Nanobody designs against a Bacillaceae Rieske 2Fe-2S domain-containing protein

The starting design is a 113-residue nanobody that meets its target, a Rieske 2Fe-2S domain-containing protein from Bacillaceae, with all three of its CDR loops. All structures and binding effects described here are computed, and none has been measured. Numbering runs sequentially along each chain and follows no antibody scheme.

Target sequence: MNEMGGKLMEKHVLCDKEKLEIGDKEIFQVGRISIVLIRTEDGFHAMRNVCPHQGGPLGKGALQGAALPSDVGEYCYDKKRDVLYCPWHHWDFDVKNGCSIRNPESVKVKTYKVSVEEESVVLYK

Starting nanobody: QVQLVESGGGLVQPGRSLRLSCAASGYIDDDSVMAWYRQAPGKQRELVASIFSNGFAYYADSVKGRFTISRDNGKNTVYLQMNSLKPEDTAVYYCNVMGTDYWGQGTQVTVSS

Predicted structure:
């Protein structure tokens, strides 16, 4: 077992890093857990493959960028977030932290740490 | 491993209440969403309610206002309070860690006069 952030973590090799291009996503079964792996310009991200709204498969939804809303008297320049939309009711989640765009304080999808090790994408859980 | 055990099902008359419990053993991370699903004969399993560790909850339209999901993190237990029960609520009710294959065995709820 490998340590990450002071915790003992299980290492799981998901795929070759070249399997996904930027903008691609793929669903993996890791033991008893369904996970969507997402590649963006910032690298790889992993989320539990379920929308907490009605249980929809997040990995079947659309991956798109979104502009962040700005406060009064403030401009939100060049803020682009990669957002995964649930295919059932279009709930939207930031792929980096799993937080709902519309309700970030209350609604979150579990995320997993991933890294590229020896040309492979590795998930830690 | 996570093991989930449901209890509290039974036969009740319409308009009555039942409270279901789901006791979890093993580790469930803080970010997991717990859920109740149900399956009536001949129908697909459907989500009834879900709850985050912070207590935020969602409900299917068919049960909204009648059912309340709650969670006791200290006891690692999730509850479903089912009020104003109707015959169409008859189903086997299952506890689940959302996005996983961790399911309980189910508990039967039958609403009949």
């Amino acid at each position: 077992m490998n340590e990450m952030g002071g915790k003992l973590m299980e290492k799981h090799v998901l795929c070759d890093k070249e399997k996904l291009e930027i903008g691609d996503k793929e669903i993996f079964q890791v033991g008893r857990i369904s996970i969507v792996l997402i590649r963006t310009e910032d690298g790889f991200h992993a989320m539990r493959n379920v929308c907490p709204h009605q249980g929809g498969p997040l990995g079947k939804g659309a991956l798109q960028g979104a502009a962040l809303p700005s406060d009064v008297g403030e401009y939100c320049y060049d803020k682009k977030r990669d957002v995964l939309y649930c295919p059932w009711h279009h709930w939207d989640f930031d792929v980096k932290n799993g937080c709902s765009i519309r309700n970030p304080e209350s609604v979150k999808v579990k995320t997993y740490k991933v890294s590229v090790e020896e040309e492979s994408v590795v998930l830690y859980k | 491993q996570v093991q989930l055990v449901e209890s509290g099902g039974g036969l009740v008359q319409p308009g009555r209440s039942l409270r279901l419990s789901c006791a979890a053993s093993g580790y469930i991370d803080d970010d997991s969403v717990m859920a109740w699903y149900r399956q009536a004969p001949g129908k697909q399993r459907e989500l009834v309610a879900s709850i985050f560790s912070n207590g935020f909850a969602y409900y299917a339209d068919s049960v909204k206002g009648r059912f309340t999901i709650s969670r006791d993190n200290g006891k690692n237990t999730v509850y479903l309070q089912m009020n104003s029960l109707k015959p169409e609520d008859t189903a086997v009710y299952y506890c689940n860690v959302m996005g996983t294959d961790y399911w309980g065995q189910g508990t039967q709820v039958t609403v009949s006069s």

In CDR1, Asp29 forms salt bridges with target Arg48 and Lys110, Asp31 pairs with target Lys108, and Ser32 hydrogen bonds to Arg48. In CDR2, Phe52, Phe56 and Tyr58 cover a patch made of target Pro52, Trp91, Ser106 and Val107, while Ser50 hydrogen bonds to the Pro52 backbone. CDR3 uses its main chain, with hydrogen bonds from Met98, Gly99 and Asp101 to target Arg48, Ser34 and Arg32, respectively. Each design below is made from the best design so far and compared with it.

According to the structural model, changing serine 32 to tyrosine, phenylalanine 56 to histidine and glycine 99 to glutamate together greatly decreases binding. The variant cannot be placed reliably on the target. Ser32 had bonded to target Arg48, Phe56 had rested on target Ser106 and Val107, and Gly99 had paired backbones with target Ser34. Larger side chains may crowd positions 32 and 99, but no single change can be blamed.

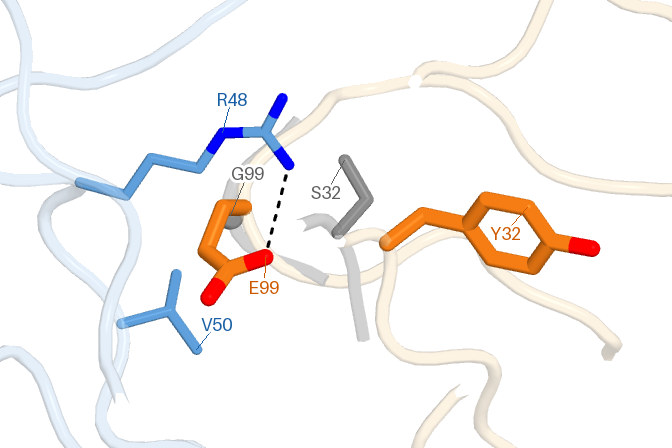
Glycine 99 to glutamate and serine 32 to tyrosine near target Arg48 and Val50, with old side chains gray, new ones orange and target residues blue. Only one of the repeated predictions is pictured each time, with dashes for its possible hydrogen bonds; a bond that most other predictions lack is treated as absent in the text.

The predicted binding call for aspartate 101 to leucine, in CDR3, is essentially no change. Leucine gives up the salt bridge with target Arg32 but still lies against that residue and pairs with its backbone. This suggests that the charge adds little. Asp101 stays.

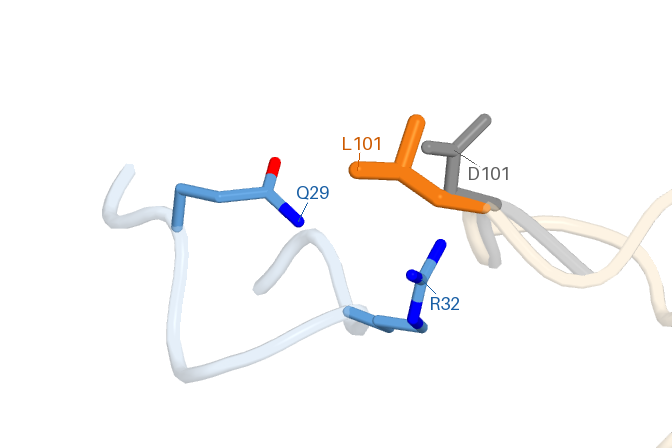
Aspartate 101 to leucine, with target Gln29 and Arg32.

With aspartate 31 to leucine, tyrosine 59 to tryptophan and aspartate 101 to glycine, predicted engagement of the target wanes sharply. No dependable complex emerges. Leucine cannot replace the salt bridge from Asp31 to target Lys108, and glycine may loosen the stretch of CDR3 beside target Arg32. Tyr59, in CDR2, had only grazed target Gln54. The separate effects are unknown, and all three changes are dropped.

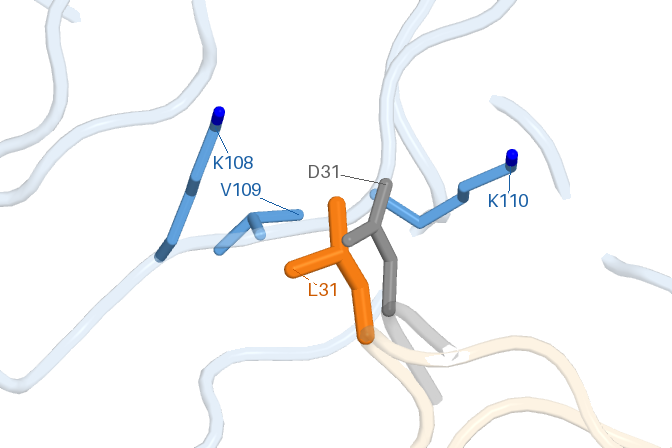
Aspartate 31 to leucine, with target Lys108, Val109 and Lys110.

Threonine 100 to glutamine probably makes a much worse binder, by the prediction. Thr100 had packed against target Arg48, and with glutamine the model finds no convincing way to seat the nanobody. Threonine is short and branched near the main chain, which favors an extended shape, so it may support the backbone bonds on either side of it in CDR3. It is retained.

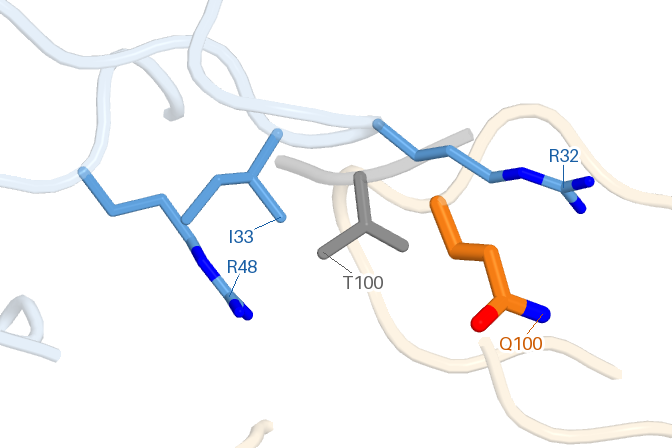
Threonine 100 to glutamine, with target Arg32, Ile33 and Arg48.

In the structural model, combining aspartate 29 to glutamate, aspartate 31 to glutamate and phenylalanine 56 to leucine increases binding. Glu29 keeps the salt bridge with target Arg48, trades the one with Lys110 for a hydrogen bond to Tyr112, and packs against both Lys110 and Tyr112. Glu31 keeps the bridge to target Lys108 and now lies along that residue instead of Lys110. Leu56 touches target Ser106 but not Val107. Elsewhere, binder Tyr58 leaves Val107 and Thr100 leaves Arg48. Glutamate offers the same charge as aspartate with a longer reach, which may suit this basic patch, though the gain belongs to the set as a whole. This becomes the best design so far.

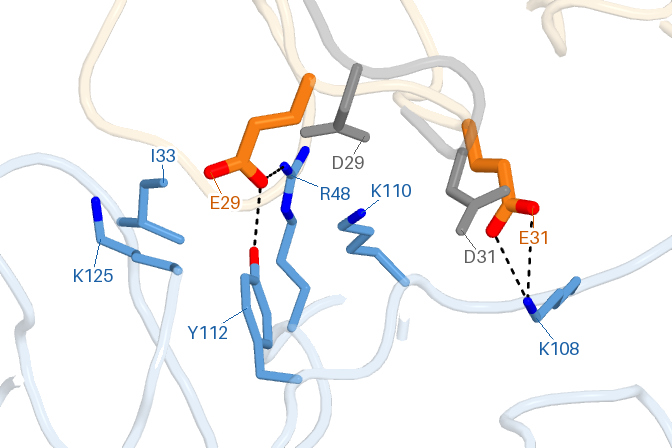
Aspartate 29 to glutamate and aspartate 31 to glutamate, with target Arg48, Lys108, Lys110, Tyr112 and Lys125.

For tyrosine 27 to aspartate, glutamate 29 to tyrosine and serine 32 to glutamate, all in CDR1, the computed call is a large loss. Tyr27 had only brushed target Lys7, and neither Asp27 nor Tyr29 holds a lasting contact. Glu32 rests on target Lys108 in place of the serine's bond to Arg48. Binder Glu31 stops packing on Lys108, and Asp101 loses its salt bridge with target Arg32. The loop gains negative charge overall, so placement seems to count for more than net charge. The changes are discarded.

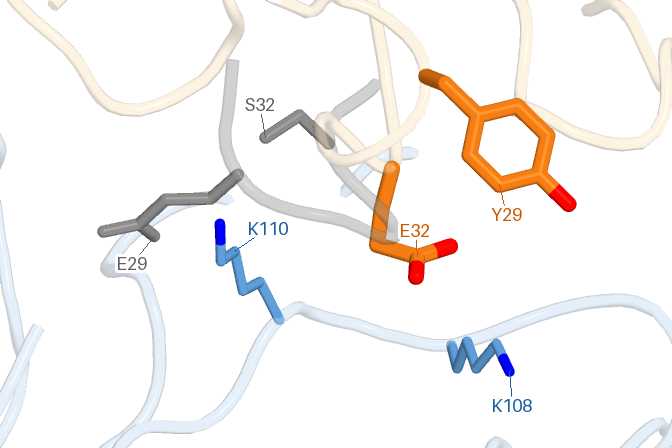
Glutamate 29 to tyrosine and serine 32 to glutamate, with target Lys108 and Lys110 and the old binder laid onto the new pose.

When aspartate 101 to leucine is made in the current background, modelled engagement persists about unchanged. The salt bridge with target Arg32 disappears, while the backbone hydrogen bonds and packing survive. An exposed salt bridge competes with water and often contributes little, which may be the case here. The change is not kept.

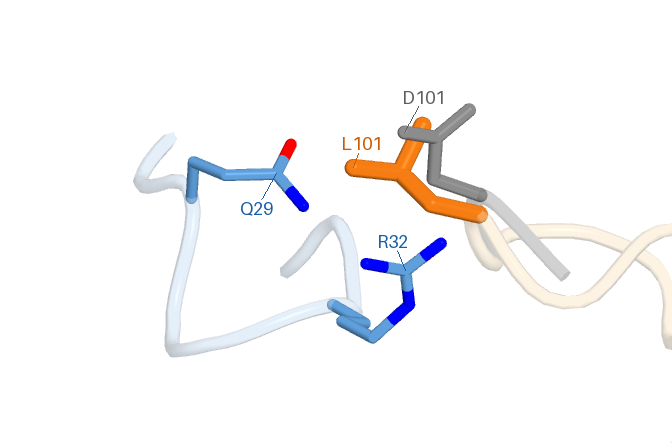
Aspartate 101 to leucine beside target Gln29 and Arg32.

Tyrosine 59 to glutamine is predicted to be a roughly neutral change. In the best design so far, Tyr59 hydrogen bonds to target Gln54 through its backbone, whereas Gln59 makes only glancing contact. Neither that bond nor the ring appears to carry much of the interface. Tyr59 stays.

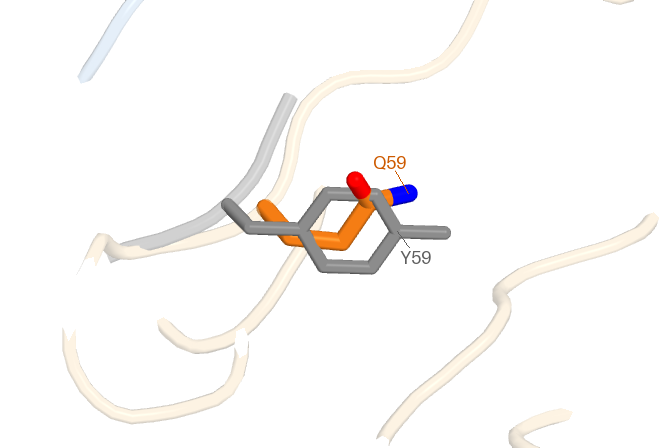
Tyrosine 59 to glutamine, with no target residue close enough to be drawn.

According to the model, tyrosine 27 to glycine, glycine 99 to alanine and tyrosine 102 to leucine together decrease binding greatly. The position of the nanobody becomes uncertain. Even a methyl group at 99 might disturb the backbone pairing with target Ser34. However, the design also removes the Tyr102 ring from target Arg32 and the Tyr27 ring from CDR1, so the cause is open. None of these is carried forward.

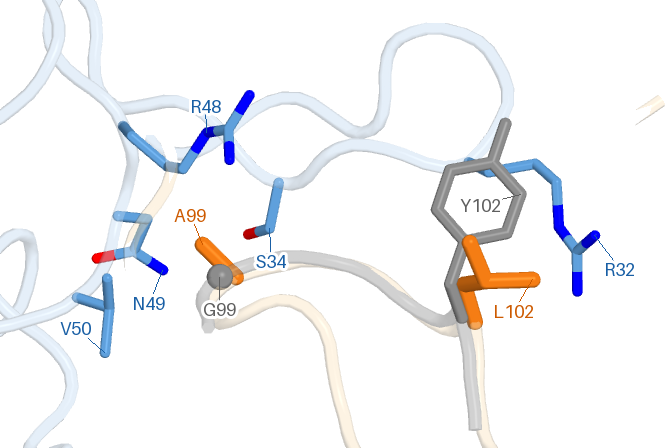
Glycine 99 to alanine and tyrosine 102 to leucine, with target Arg32, Ser34, Arg48, Asn49 and Val50.

The predicted call for serine 50 to arginine, tyrosine 58 to arginine and tyrosine 102 to threonine is a heavy loss. No trustworthy pose is found. Ser50 had bonded to the backbone of target Pro52, Tyr58 had packed on target Trp91, and Tyr102 on target Arg32. Long cationic side chains plausibly fit badly on the largely nonpolar patch under CDR2, although the threonine may also contribute. The set is dropped.

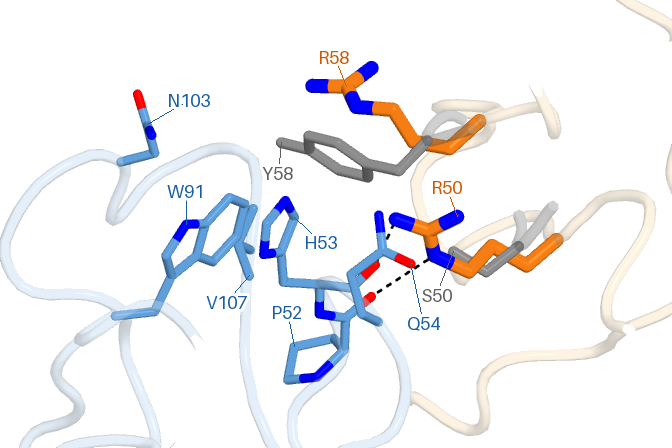
Serine 50 to arginine and tyrosine 58 to arginine, with target Pro52, His53, Gln54, Trp91 and Val107.

With phenylalanine 52 to leucine, predicted engagement of the target intensifies. Leucine packs on target Pro52 and Val107 just as the ring did, and binder Met98 loses its contact with Pro52. The contacts therefore do not explain the gain, though a smaller, more flexible hydrophobic side chain may settle in more easily. Leu52 joins the best design so far.

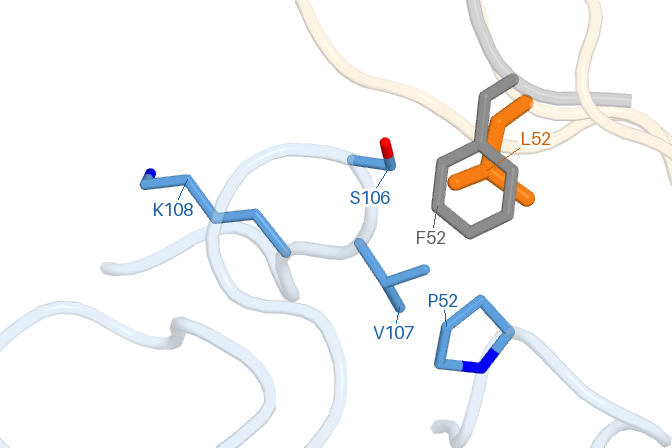
Phenylalanine 52 to leucine, with target Pro52, Ser106, Val107 and Lys108.

Asparagine 54 to glutamate, in CDR2, is expected to give a much worse binder. Asn54 hydrogen bonds to the backbone of target Ser106, which Glu54 scarcely reaches. An asparagine side chain can donate a hydrogen bond and a charged glutamate cannot, and the new charge may also be repelled by nearby target Glu105. Asn54 is retained.

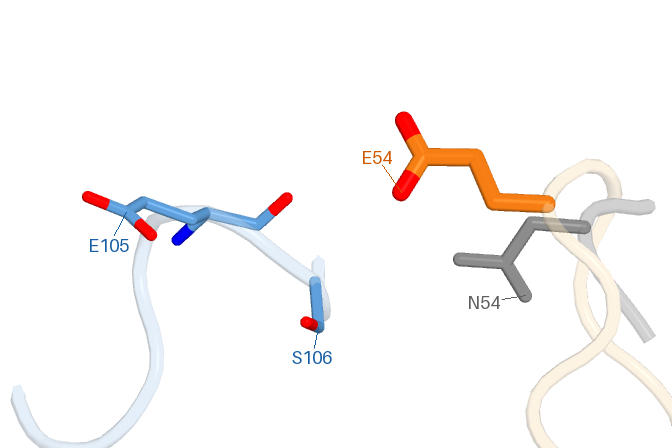
Asparagine 54 to glutamate, with target Glu105 and Ser106.

The structural model has methionine 98 to tyrosine decreasing binding by a wide margin. Met98 lies against target Val50 and Gly55 while its backbone bonds to Arg48, and the tyrosine variant has no well-defined placement. A flexible methionine can follow a surface that a rigid ring probably cannot. Met98 stays.

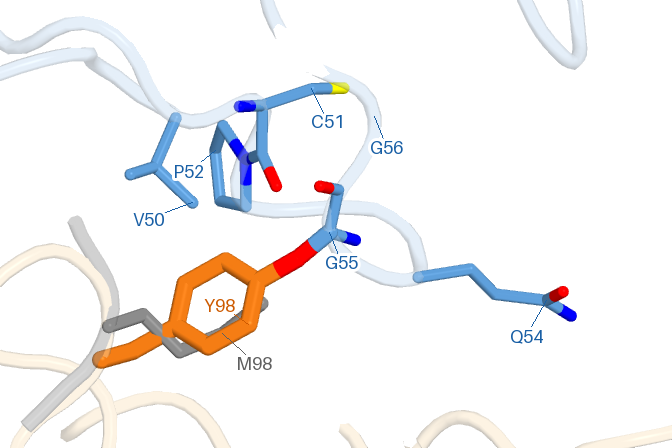
Methionine 98 to tyrosine, with target Val50, Cys51, Pro52, Gln54 and Gly55.

For serine 50 to lysine, the computed binding call is a large loss. In the best design so far, Ser50 hydrogen bonds to the backbone at target Pro52 and His53. With lysine, the model cannot settle on a complex. The serine sits close to the target's main chain, probably leaving no room for a long, charged residue, which also fits the earlier design containing Arg50. Serine is kept.

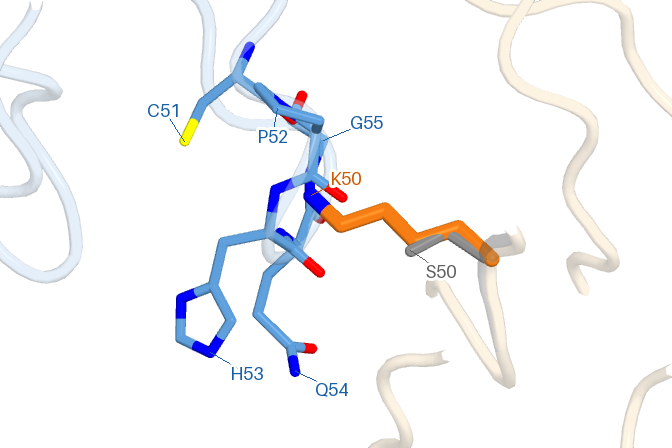
Serine 50 to lysine, with target Cys51 through Gly55 and the variant laid onto the earlier design's pose.

Modelled engagement by the tyrosine 58 to phenylalanine variant strengthens. The ring keeps target His53 and Trp91 and now also reaches Pro52, and in CDR1 the backbone of Asp30 gains a hydrogen bond to target Lys110. The tyrosine hydroxyl had no evident partner on the target, so removing it may let the ring sit closer without burying a polar group. This is now the best design so far.

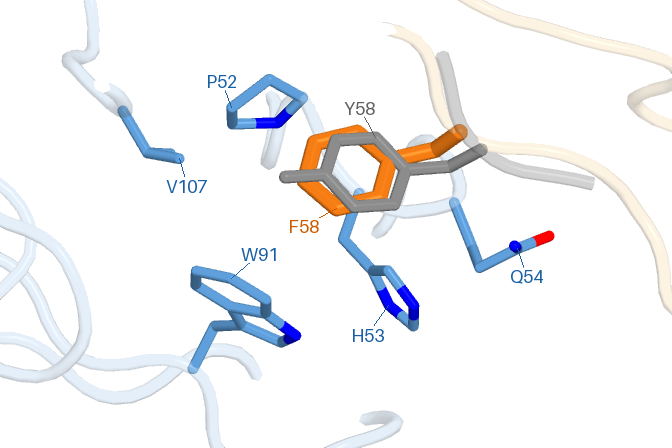
Tyrosine 58 to phenylalanine, with target Pro52, His53, Gln54, Trp91 and Val107.

Aspartate 101 to leucine, made alongside Leu52 and Phe58, is probably neutral in predicted binding. Backbone pairing and packing with target Arg32 remain without the salt bridge. As before, the main chain seems to matter more than the charge, and Asp101 is left in place.

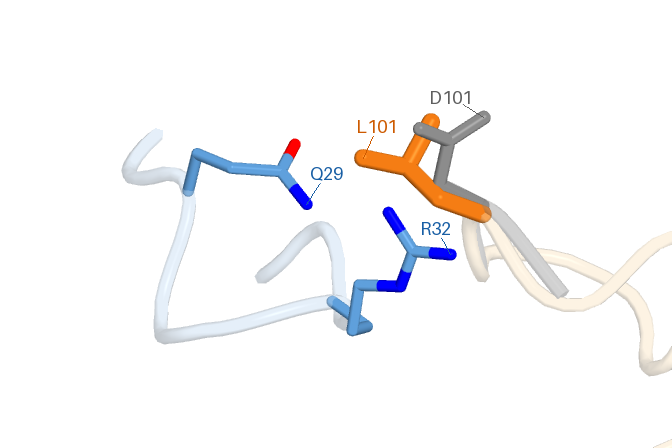
Aspartate 101 to leucine, shown against target Gln29 and Arg32.

According to the model, leucine 52 to valine, glycine 99 to isoleucine and tyrosine 102 to proline together strongly decrease binding. No credible complex results. Valine may be too short to span target Pro52 and Val107, isoleucine adds bulk where the backbone pairs with target Ser34, and proline constrains CDR3 while removing the ring from target Arg32. Any of these could be responsible, and none is kept.

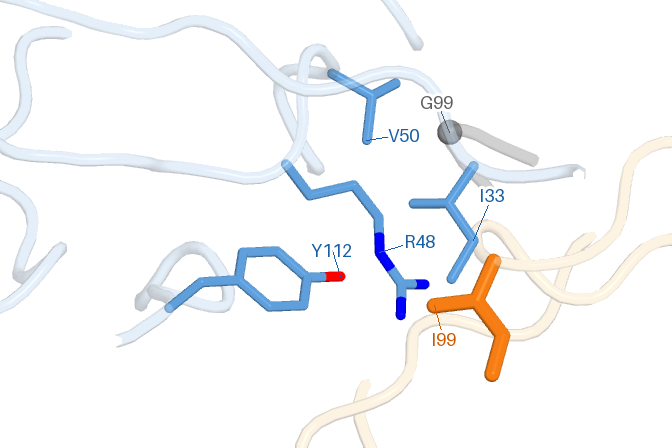
Glycine 99 to isoleucine, with target Ile33, Arg48, Val50 and Tyr112 and the variant laid onto the earlier design's pose.

The predicted call for glutamate 29 to leucine is a steep loss. In the best design so far, Glu29 bridges to target Arg48 and Lys125 and hydrogen bonds to Tyr112, whereas leucine finds no stable contact. Binder Asp30 also lets go of target Lys110, and Glu31 of Lys108. Since only one residue differs, the carboxylate at 29 appears to anchor this whole stretch of CDR1. Glu29 stays.

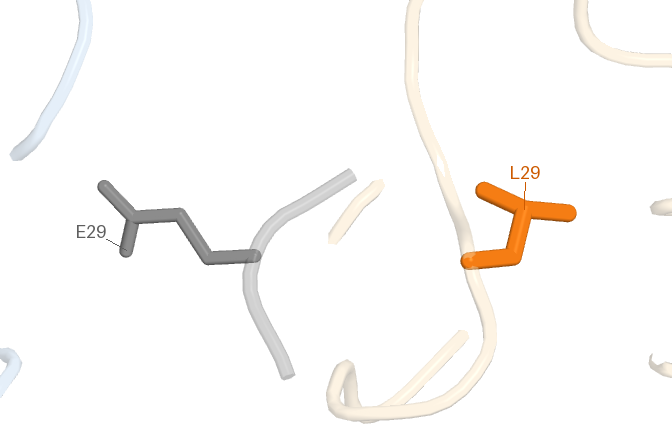
Glutamate 29 to leucine, with the old binder laid onto the new pose and no target residue close enough to be drawn.

The best design overall carries aspartate 29 to glutamate, aspartate 31 to glutamate, phenylalanine 52 to leucine, phenylalanine 56 to leucine and tyrosine 58 to phenylalanine. It is predicted to bind far better than the starting design, with moderate confidence in the modelled interface.

Final nanobody: QVQLVESGGGLVQPGRSLRLSCAASGYIEDESVMAWYRQAPGKQRELVASILSNGLAFYADSVKGRFTISRDNGKNTVYLQMNSLKPEDTAVYYCNVMGTDYWGQGTQVTVSS

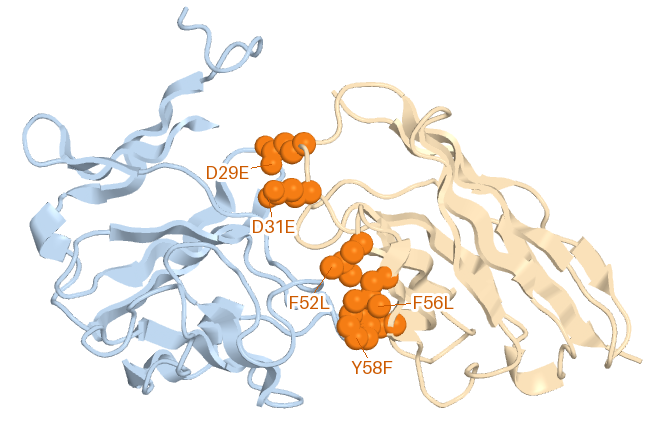
The whole final complex, with the target pale blue, the binder pale orange and the side chains that differ from the start as orange spheres.

Against this target, the predictions favor an acidic CDR1. Binder position 29 needs a carboxylate to meet target Arg48, Tyr112 and Lys125, and leucine there is strongly disfavored. Glutamate at 31 pairs with target Lys108, although its advantage over aspartate, like that of Glu29 and Leu56, is seen only in combination. Over target Pro52, His53, Trp91 and Val107, the predictions favor plain hydrophobic side chains, with leucine at binder position 52 and phenylalanine at 58. Beside these, they favor the small, neutral hydrogen bonders Ser50 and Asn54 facing the target's backbone, and disfavor lysine at 50 and glutamate at 54.

In CDR3, the predictions favor keeping Met98 and Thr100 and avoiding a ring at 98 or glutamine at 100. Gly99, Tyr102 and the CDR1 residue Ser32 are also safest left alone, though the designs that replace them all carry other changes. Position 101 tolerates leucine and position 59 tolerates glutamine, with no predicted gain from either.